Q: The target is a formylglycine-generating enzyme family protein from a Dehalococcoidia bacterium.

Target sequence: MDALPQPDMVGLEGGVLLMGCERGRPDEQPVHRVEIAPFRVAVAPVINAQFEPFLATGHEAPRFWDDERFNAADQPVVGVSWFDAVAYCEWLAAETGVPYRLPTESEREYASLGGLVDADWPWPGERWQGHPVADRIAAADRPHPPPPECANGYGLRCMAENVHEWCFDWYHPDAYGDPGAGEREPAERARKVSRGGSWRHSVKFTRLTARASLAPERRYNDFGFRLYADA

Starting nanobody, numbered sequentially along the chain: QVQLVESGGGSVQAGGSLRLSCAASGYDFKYYIMAWFRQAPGKGDERVAVIIPWAGPTNYADSVKGRFTISQDNAKNTVYLQMNSLKPEDTALYYCASRDMFSRKPDYYNWGQGTQVTVSS

Predicted starting complex, target first:
């Protein structure tokens, strides 16, 4: 059997994350310490070429698979629900022996910082205006192939733009004051955490610590995911 | 409490077929990854088939590919293993297991008691 396409991965050693932002929205507060175990993370979101072999198993195609705006081989896969993303991770893990999964929200934030401290974006400094990433997003009408020049200090591309990325956690607006909240399904309006920006949103609104969410069954044209793995 | 109950085992001649069932109770089956394992005498557990929910893929051990088919019926909370072209080497205790899609742990943590399959030459 031919080898399945797999992403380039970066091993991160982890450590203590100061998670959140006291300058941010209420759901980014309080800033708190999280211990991050070592893990691996893909350098880019899952692209259509990586997702396509999964469909041979009989899995339902992403919502926009037949739409030429969203189906180029090197574009991030979109129109995938949280369940589709988990099923892909489970399938790829079974086929390859690599323990692929979605991240915790804290792993995603840790990875997105790229070694920066108290940063709003994956590049140094506090300015987004005039940055090449902001200009690209302002012109975008679709997800783009993940360019290497957007990489953060860990070599991870697209951490604040391109497609929103599913995380494993349940979304709670008060999670940072409530240890373990992300493991508990909300009683009402249950949503999964998403992080990062998308081709539809200005980077102004997608700071590294900004939190978002979506109902897990939704299949939007700007939601994708990125592979993580246990160390 | 989640319970898994297997049925459909028995004795069969080589080349024959059996269909195993695993009935689940106590949870919404469609949110669980389901698997069939077998344990032959004096051997460790072998995961022979996996089915991932949401019209998800199936995966098989090489030893059973093309002969075994896993499927599920969400309305009945039941997973099936269709076993064709059975060989004496397929003789084992067969049991189903599950893990919650919402759990980050890869280990299966709900296990059935098993149903014996014996294949004679």
């Amino acid at each position: 059997m031919d080898a399945l396409p797999q992403p380039d991965m970066v091993g991160l050693e982890g450590g203590v994350l100061l998670m959140g932002c006291e300058r941010g929205r209420p759901d980014e507060q309080p800033v708190h310490r999280v211990e991050i175990a070592p893990f691996r993370v893909a350098v880019a979101p899952v692209i259509n070429a990586q997702f396509e072999p999964f469909l041979a198993t009989g899995h339902e195609a992403p919502r926009f698979w037949d739409d030429e705006r969203f189906n180029a081989a090197d574009q991030p896969v979109v129109g995938v629900s949280w369940f589709d993303a988990v099923a892909y991770c489970e399938w790829l893990a079974a086929e390859t022996g690599v323990p692929y999964r979605l991240p915790t929200e804290s792993e995603r934030e840790y990875a997105s910082l790229g070694g920066l401290v108290d940063a709003d974006w994956p590049w140094p400094g506090e300015r987004w205006q005039g940055h090449p990433v902001a200009d690209r997003i302002a012109a975008a009408d679709r997800p783009h192939p993940p360019p290497p020049e957007c990489a953060n200090g860990y070599g991870l591309r697209c951490m604040a733009e391109n497609v929103h990325e599913w995380c494993f956690d349940w979304y709670h607006p008060d999670a940072y004051g409530d240890p373990g909240a992300g493991e508990r399904e909300p009683a009402e309006r249950a949503r999964k955490v998403s992080r990062g920006g998308s081709w539809r949103h200005s980077v102004k609104f997608t700071r590294l610590t900004a939190r978002a969410s979506l109902a897990p069954e939704r299949r939007y044209n700007d939601f994708g995911f990125r592979l993580y793995a246990d160390a | 409490q989640v319970q898994l109950v297997e049925s459909g085992g028995g004795s069969v001649q080589a080349g024959g077929s059996l269909r195993l069932s695993c009935a689940a109770s106590g949870y919404d089956f469609k949110y669980y990854i389901m698997a069939w394992f077998r344990q032959a005498p004096g051997k460790g557990d072998e995961r022979v088939a996996v089915i991932i929910p949401w019209a998800g893929p199936t995966n098989y051990a090489d030893s059973v590919k093309g002969r075994f088919t896993i499927s599920q019926d969400n309305a009945k909370n039941t997973v099936y293993l269709q076993m064709n072209s059975l060989k004496p080497e397929d003789t084992a205790l067969y049991y189903c297991a599950s893990r919650d899609m919402f759990s980050r742990k890869p280990d299966y943590y709900n296990w059935g008691q098993g149903t014996q399959v014996t294949v004679s030459s």

A: All structures and binding outcomes here are computed predictions, not measurements.

Q: Does Ser103Asn make a better binder than the starting nanobody?

A: Yes, it is predicted to bind better. In the binder's CDR3 loop, serine and asparagine alike only graze target Phe168, so the local contacts do not explain the gain. Elsewhere, the backbone of binder Ala55 gains a hydrogen bond to target His59 and binder Thr58 meets target Ala87, while some packing against target Phe54, Phe83 and Trp91 is lost. This becomes the working design.

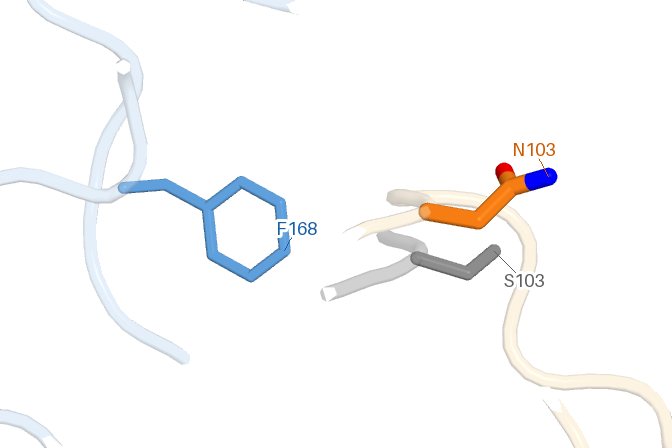
Ser103Asn beside target Phe168, with the old side chain gray, the new one orange and the target's residues blue. Here and below, any dashes link polar atoms that lie close in one sampled model; the text follows the consensus of the predictions, so the two can differ.

Q: Is Ala55Ser + Pro106Arg favourable or unfavourable for binding?

A: Favourable, by prediction. In CDR2, Ala55 touched target Phe83 and bonded to target His59 through its backbone; Ser55 both hydrogen-bonds to His59 and rests against it. In CDR3, Pro106 had no lasting contact, whereas Arg106 forms a salt bridge with target Glu90 and a hydrogen bond to the backbone of target Tyr100.

The pose shifts too, restoring contacts from binder Tyr31 to target Phe83 and from binder Ile52 to target Trp91, and separating binder Arg104 from the similarly charged target Arg101. Neither substitution can be credited alone, and both are kept.

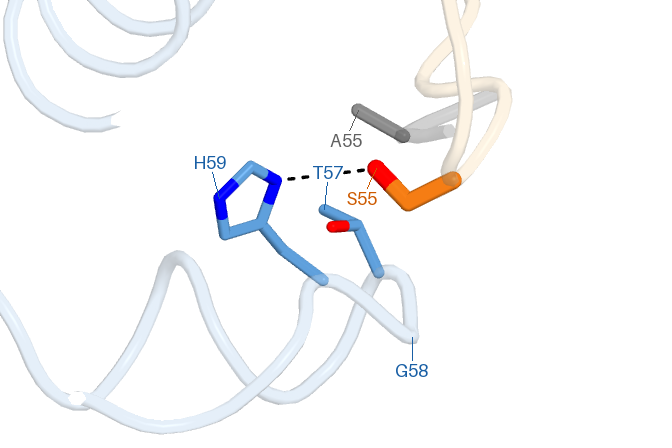
Ala55Ser near target Thr57, Gly58 and His59, with the old binder laid onto the new pose.

Q: Does Phe102Leu tend to improve or spoil binding?

A: It is predicted to spoil it badly. Phe102, in CDR3, nestles against target Trp82, Phe83 and Trp170, and with leucine no reliable binding arrangement emerges. Leucine is hydrophobic, but probably lacks the broad, flat face this aromatic cluster suits. Phe102 stays.

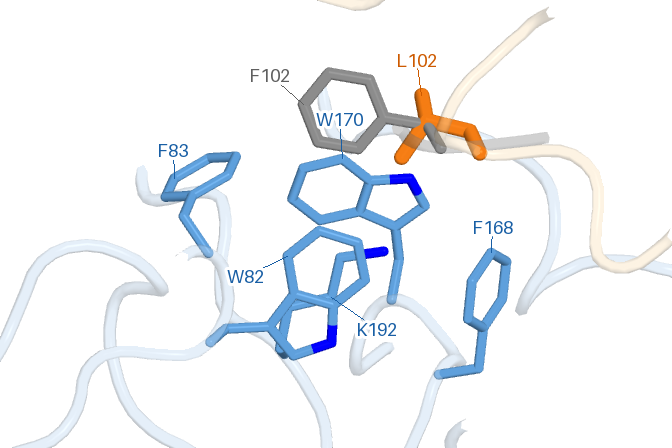
Phe102Leu among target Trp82, Phe83, Phe168, Trp170 and Lys192.

Q: Does Ser55Asn + Arg104His damage binding?

A: It does; modelled binding suffers severely. Binder Ser55 bonds to target His59, while binder Arg104 lies along target Thr104 and Phe168 and forms a salt bridge with target Glu183. Asparagine adds bulk, and histidine is shorter than arginine and mostly uncharged. The variant cannot be placed with confidence, and either change could be responsible. Both are dropped.

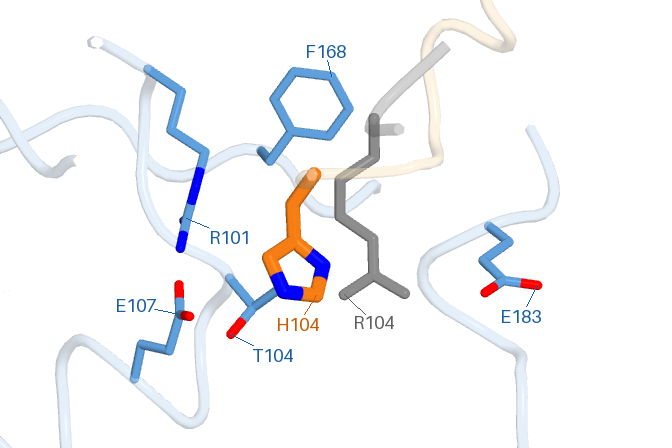
Arg104His with target Arg101, Thr104, Glu107, Phe168 and Glu183.

Q: Is Met101Leu + Arg104Ile expected to enhance or reduce affinity?

A: It is expected to reduce it. In CDR3, Met101 presses against target Phe83, Val86 and Ala87, whereas leucine only skims that area. Ile104 retains the packing with target Thr104 and Phe168 but gives up the salt bridge to Glu183, and binder Tyr31 leaves target Phe83. Looser packing and the missing charge may both matter. The working design is unchanged.

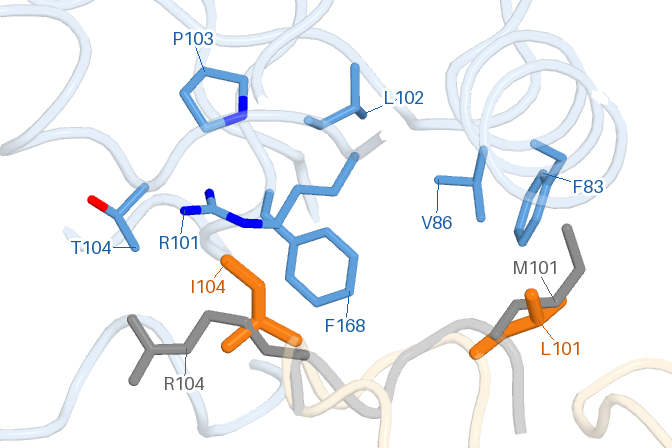
Met101Leu + Arg104Ile with target residues including Phe83, Val86, Thr104 and Phe168.

Q: Relative to the working design, would Phe102Trp raise or lower binding?

A: Lower it sharply, the prediction says. Phenylalanine's fit against target Trp82, Phe83 and Trp170 gives way to an uncertain pose. Since the smaller leucine also fares badly, the site seems to select for size and shape, with aromatic character alone being insufficient. The binder keeps Phe102.

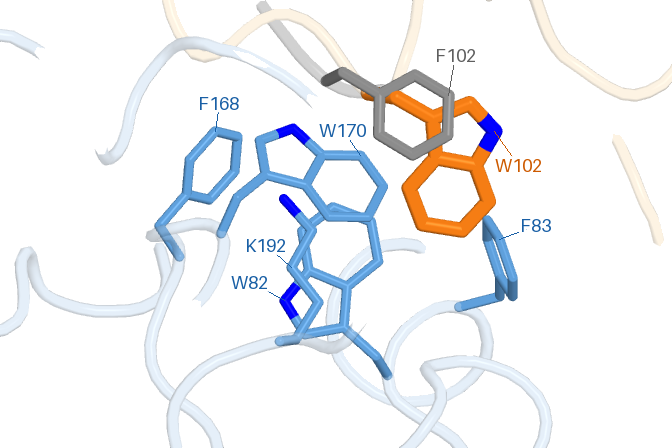
Phe102Trp laid onto the earlier design's pose, among target Trp82, Phe83, Phe168, Trp170 and Lys192.

Q: Is the Arg99Phe version a better binder than the working design?

A: No, it is predicted to be far poorer. Arg99, in CDR3, forms a salt bridge with target Glu90. The variant has no dependable pose, but a plausible cause is that a nonpolar ring offers this carboxylate neither a positive charge nor hydrogen bonds. Arg99 is retained.

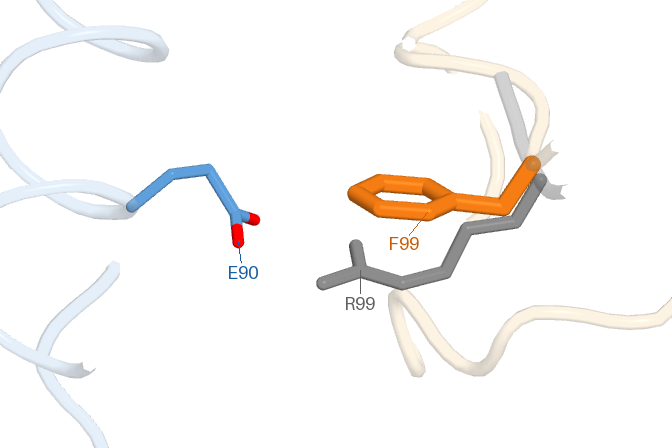
Arg99Phe beside target Glu90.

Q: Does Asn59Arg + Arg104Tyr come out favourable or unfavourable?

A: Strongly unfavourable, as computed. Asn59, in CDR2, sits against target Ala94 and hydrogen-bonds to its backbone, a close fit that a long arginine might disturb. Tyrosine at binder position 104 cannot keep the salt bridge to target Glu183. With no trustworthy structure, this step cannot separate the effects, and the pair is set aside.

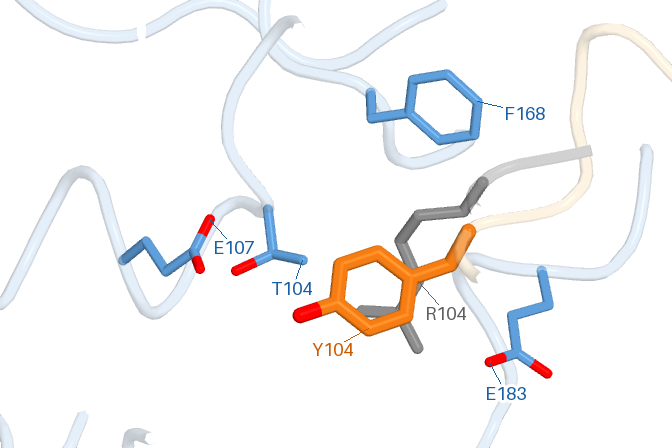
Arg104Tyr with target Thr104, Glu107, Phe168 and Glu183.

Q: Would Tyr31Leu improve binding or spoil it?

A: It is expected to spoil it greatly. Tyr31, in CDR1, leans on target Phe83, and with leucine the binder's placement becomes uncertain. The ring's reach or flat surface may be what matters here, so Tyr31 remains.

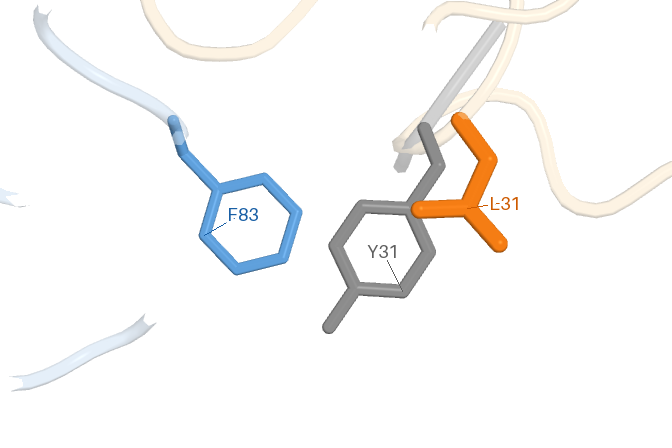
Tyr31Leu beside target Phe83.

Q: Is binding damaged by Ser55Glu + Pro57Ser + Met101Gln?

A: It is; predicted binding falls steeply. Glutamate puts bulk and charge where binder Ser55 meets target His59. Serine replaces the rigid CDR2 proline that touches target Phe54, Thr57 and Trp91. Glutamine brings a polar amide to the hydrophobic target patch under binder Met101. No convincing complex emerges to show which matters most, and none is adopted.

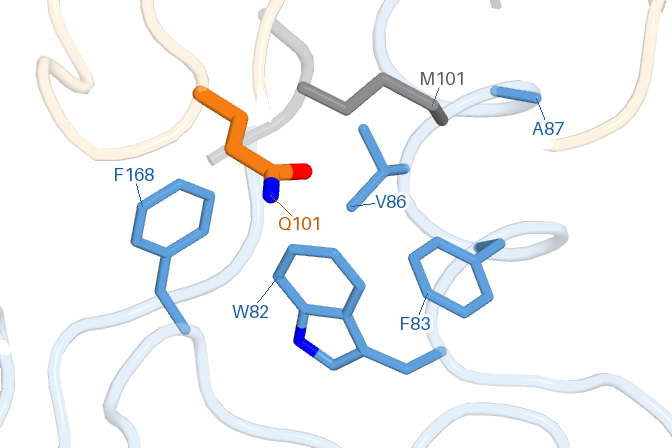
Met101Gln with target Trp82, Phe83, Val86, Ala87 and Phe168.

Q: Should Ser55Leu be affinity-enhancing or affinity-reducing?

A: It is expected to be strongly reducing. Leucine's side chain cannot hydrogen-bond to target His59, and the variant finds no settled pose. Alanine and serine are both accommodated here, while every variant with something larger fares badly, which suggests limited room. Ser55 stays.

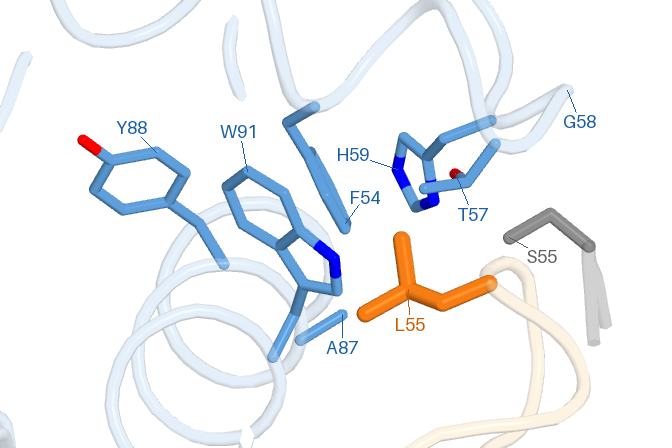
Ser55Leu laid onto the earlier design's pose, near target residues including Phe54, His59, Tyr88 and Trp91.

Q: Would Tyr31Asp + Arg104Tyr raise or lower binding against the working design?

A: Lower it by a wide margin, according to the prediction. Aspartate puts a short, charged group where binder Tyr31 meets target Phe83, and binder Arg104's salt bridge to target Glu183 is again removed. The pose is too uncertain to read, though the Tyr31Leu result suggests that losing that ring could be enough. Neither substitution is carried forward.

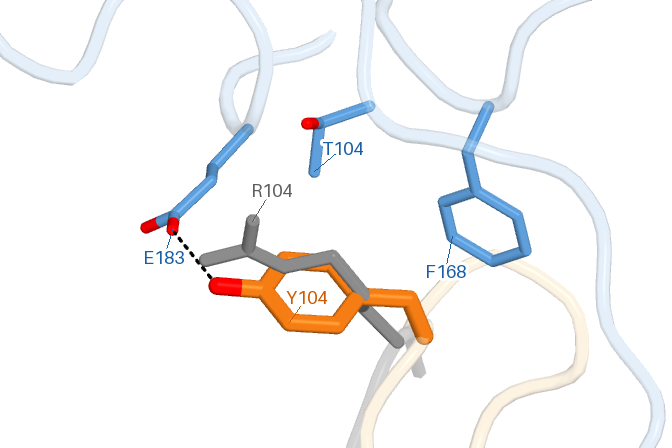
Arg104Tyr beside target Thr104, Phe168 and Glu183.

Q: Does Trp54Ile + Met101Ile + Arg104Tyr give a better binder than the working design?

A: Yes, it is predicted to be far better. In CDR2, Trp54 touched only target Phe83, while the smaller Ile54 fits against His59, Phe83 and Ala87. Binder Ile101 keeps methionine's contacts with target Phe83 and Val86 and trades Ala87 for Trp82. Binder Tyr104 still covers target Thr104 and Phe168, without the salt bridge. Binder Pro53 also reaches target Glu90, while binder Ile52 leaves target Ala87.

The branched isoleucines may fit the target's helix more snugly, but no substitution is isolated. The salt bridge to target Glu183 appears dispensable in this setting, hinting that Asn59Arg and Tyr31Asp drove the earlier losses involving Arg104Tyr. All three substitutions join the working design.

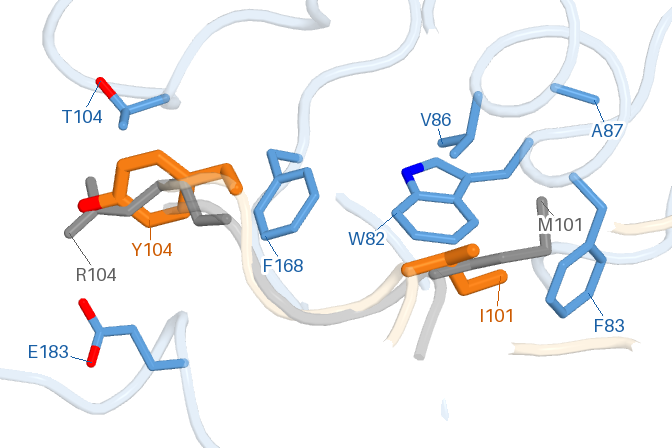
Met101Ile + Arg104Tyr with target Trp82, Phe83, Val86, Ala87, Thr104, Phe168 and Glu183.

Q: Is Tyr104Asn favourable or unfavourable?

A: Unfavourable, as modelled. Tyrosine spans target Thr104 and Phe168, while asparagine reaches only Phe168, and binder Pro53 loses touch with target Glu90. A short polar side chain probably covers too little of this surface. Tyr104 is kept.

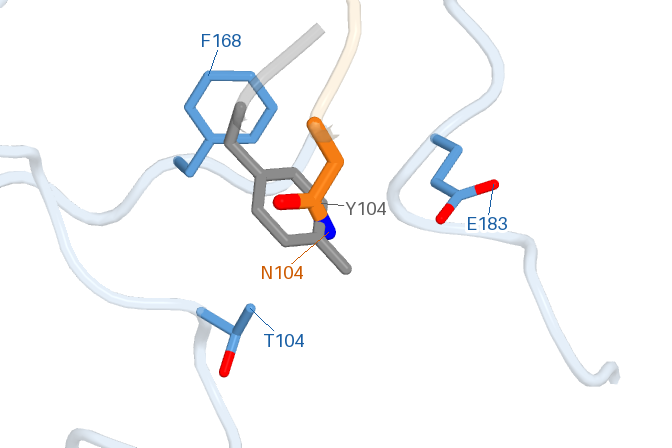
Tyr104Asn beside target Thr104, Phe168 and Glu183.

Q: Which design is best overall?

A: The one carrying Trp54Ile + Ala55Ser + Met101Ile + Ser103Asn + Arg104Tyr + Pro106Arg. It is predicted to bind far better than the starting nanobody, with a confidently modelled interface.

Its sequence: QVQLVESGGGSVQAGGSLRLSCAASGYDFKYYIMAWFRQAPGKGDERVAVIIPISGPTNYADSVKGRFTISQDNAKNTVYLQMNSLKPEDTALYYCASRDIFNYKRDYYNWGQGTQVTVSS

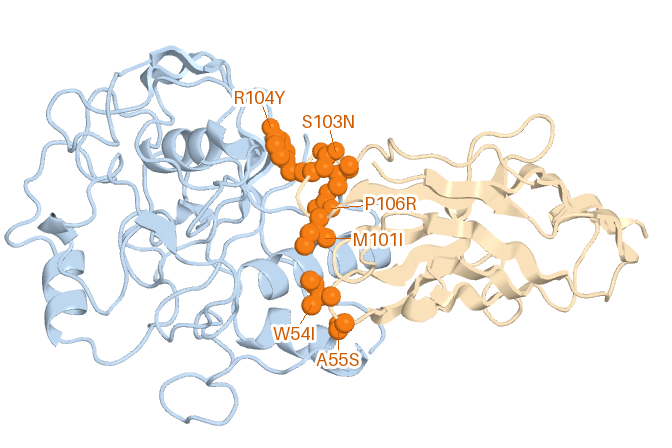
The whole final complex, with the target pale blue, the binder pale orange and side chains that differ from the start as orange spheres.

Q: What does this target want from a binder?

A: The predictions favour close hydrophobic packing around target Trp82, Phe83 and Val86, with positive charge beside target Glu90. On the binder, that means phenylalanine at 102, tyrosine at 31, arginine at 99, a small residue such as serine at 55 and a large side chain such as tyrosine at 104. Asn103 helps for unclear reasons, while Ile54, Ile101 and Arg106 are supported only as parts of combinations.

They disfavour leucine or tryptophan at binder position 102, bulk at 55, a short polar residue at 104, and losing the ring at 31 or the charge at 99. Keeping binder Pro57 and Asn59 also looks prudent, although neither is changed on its own.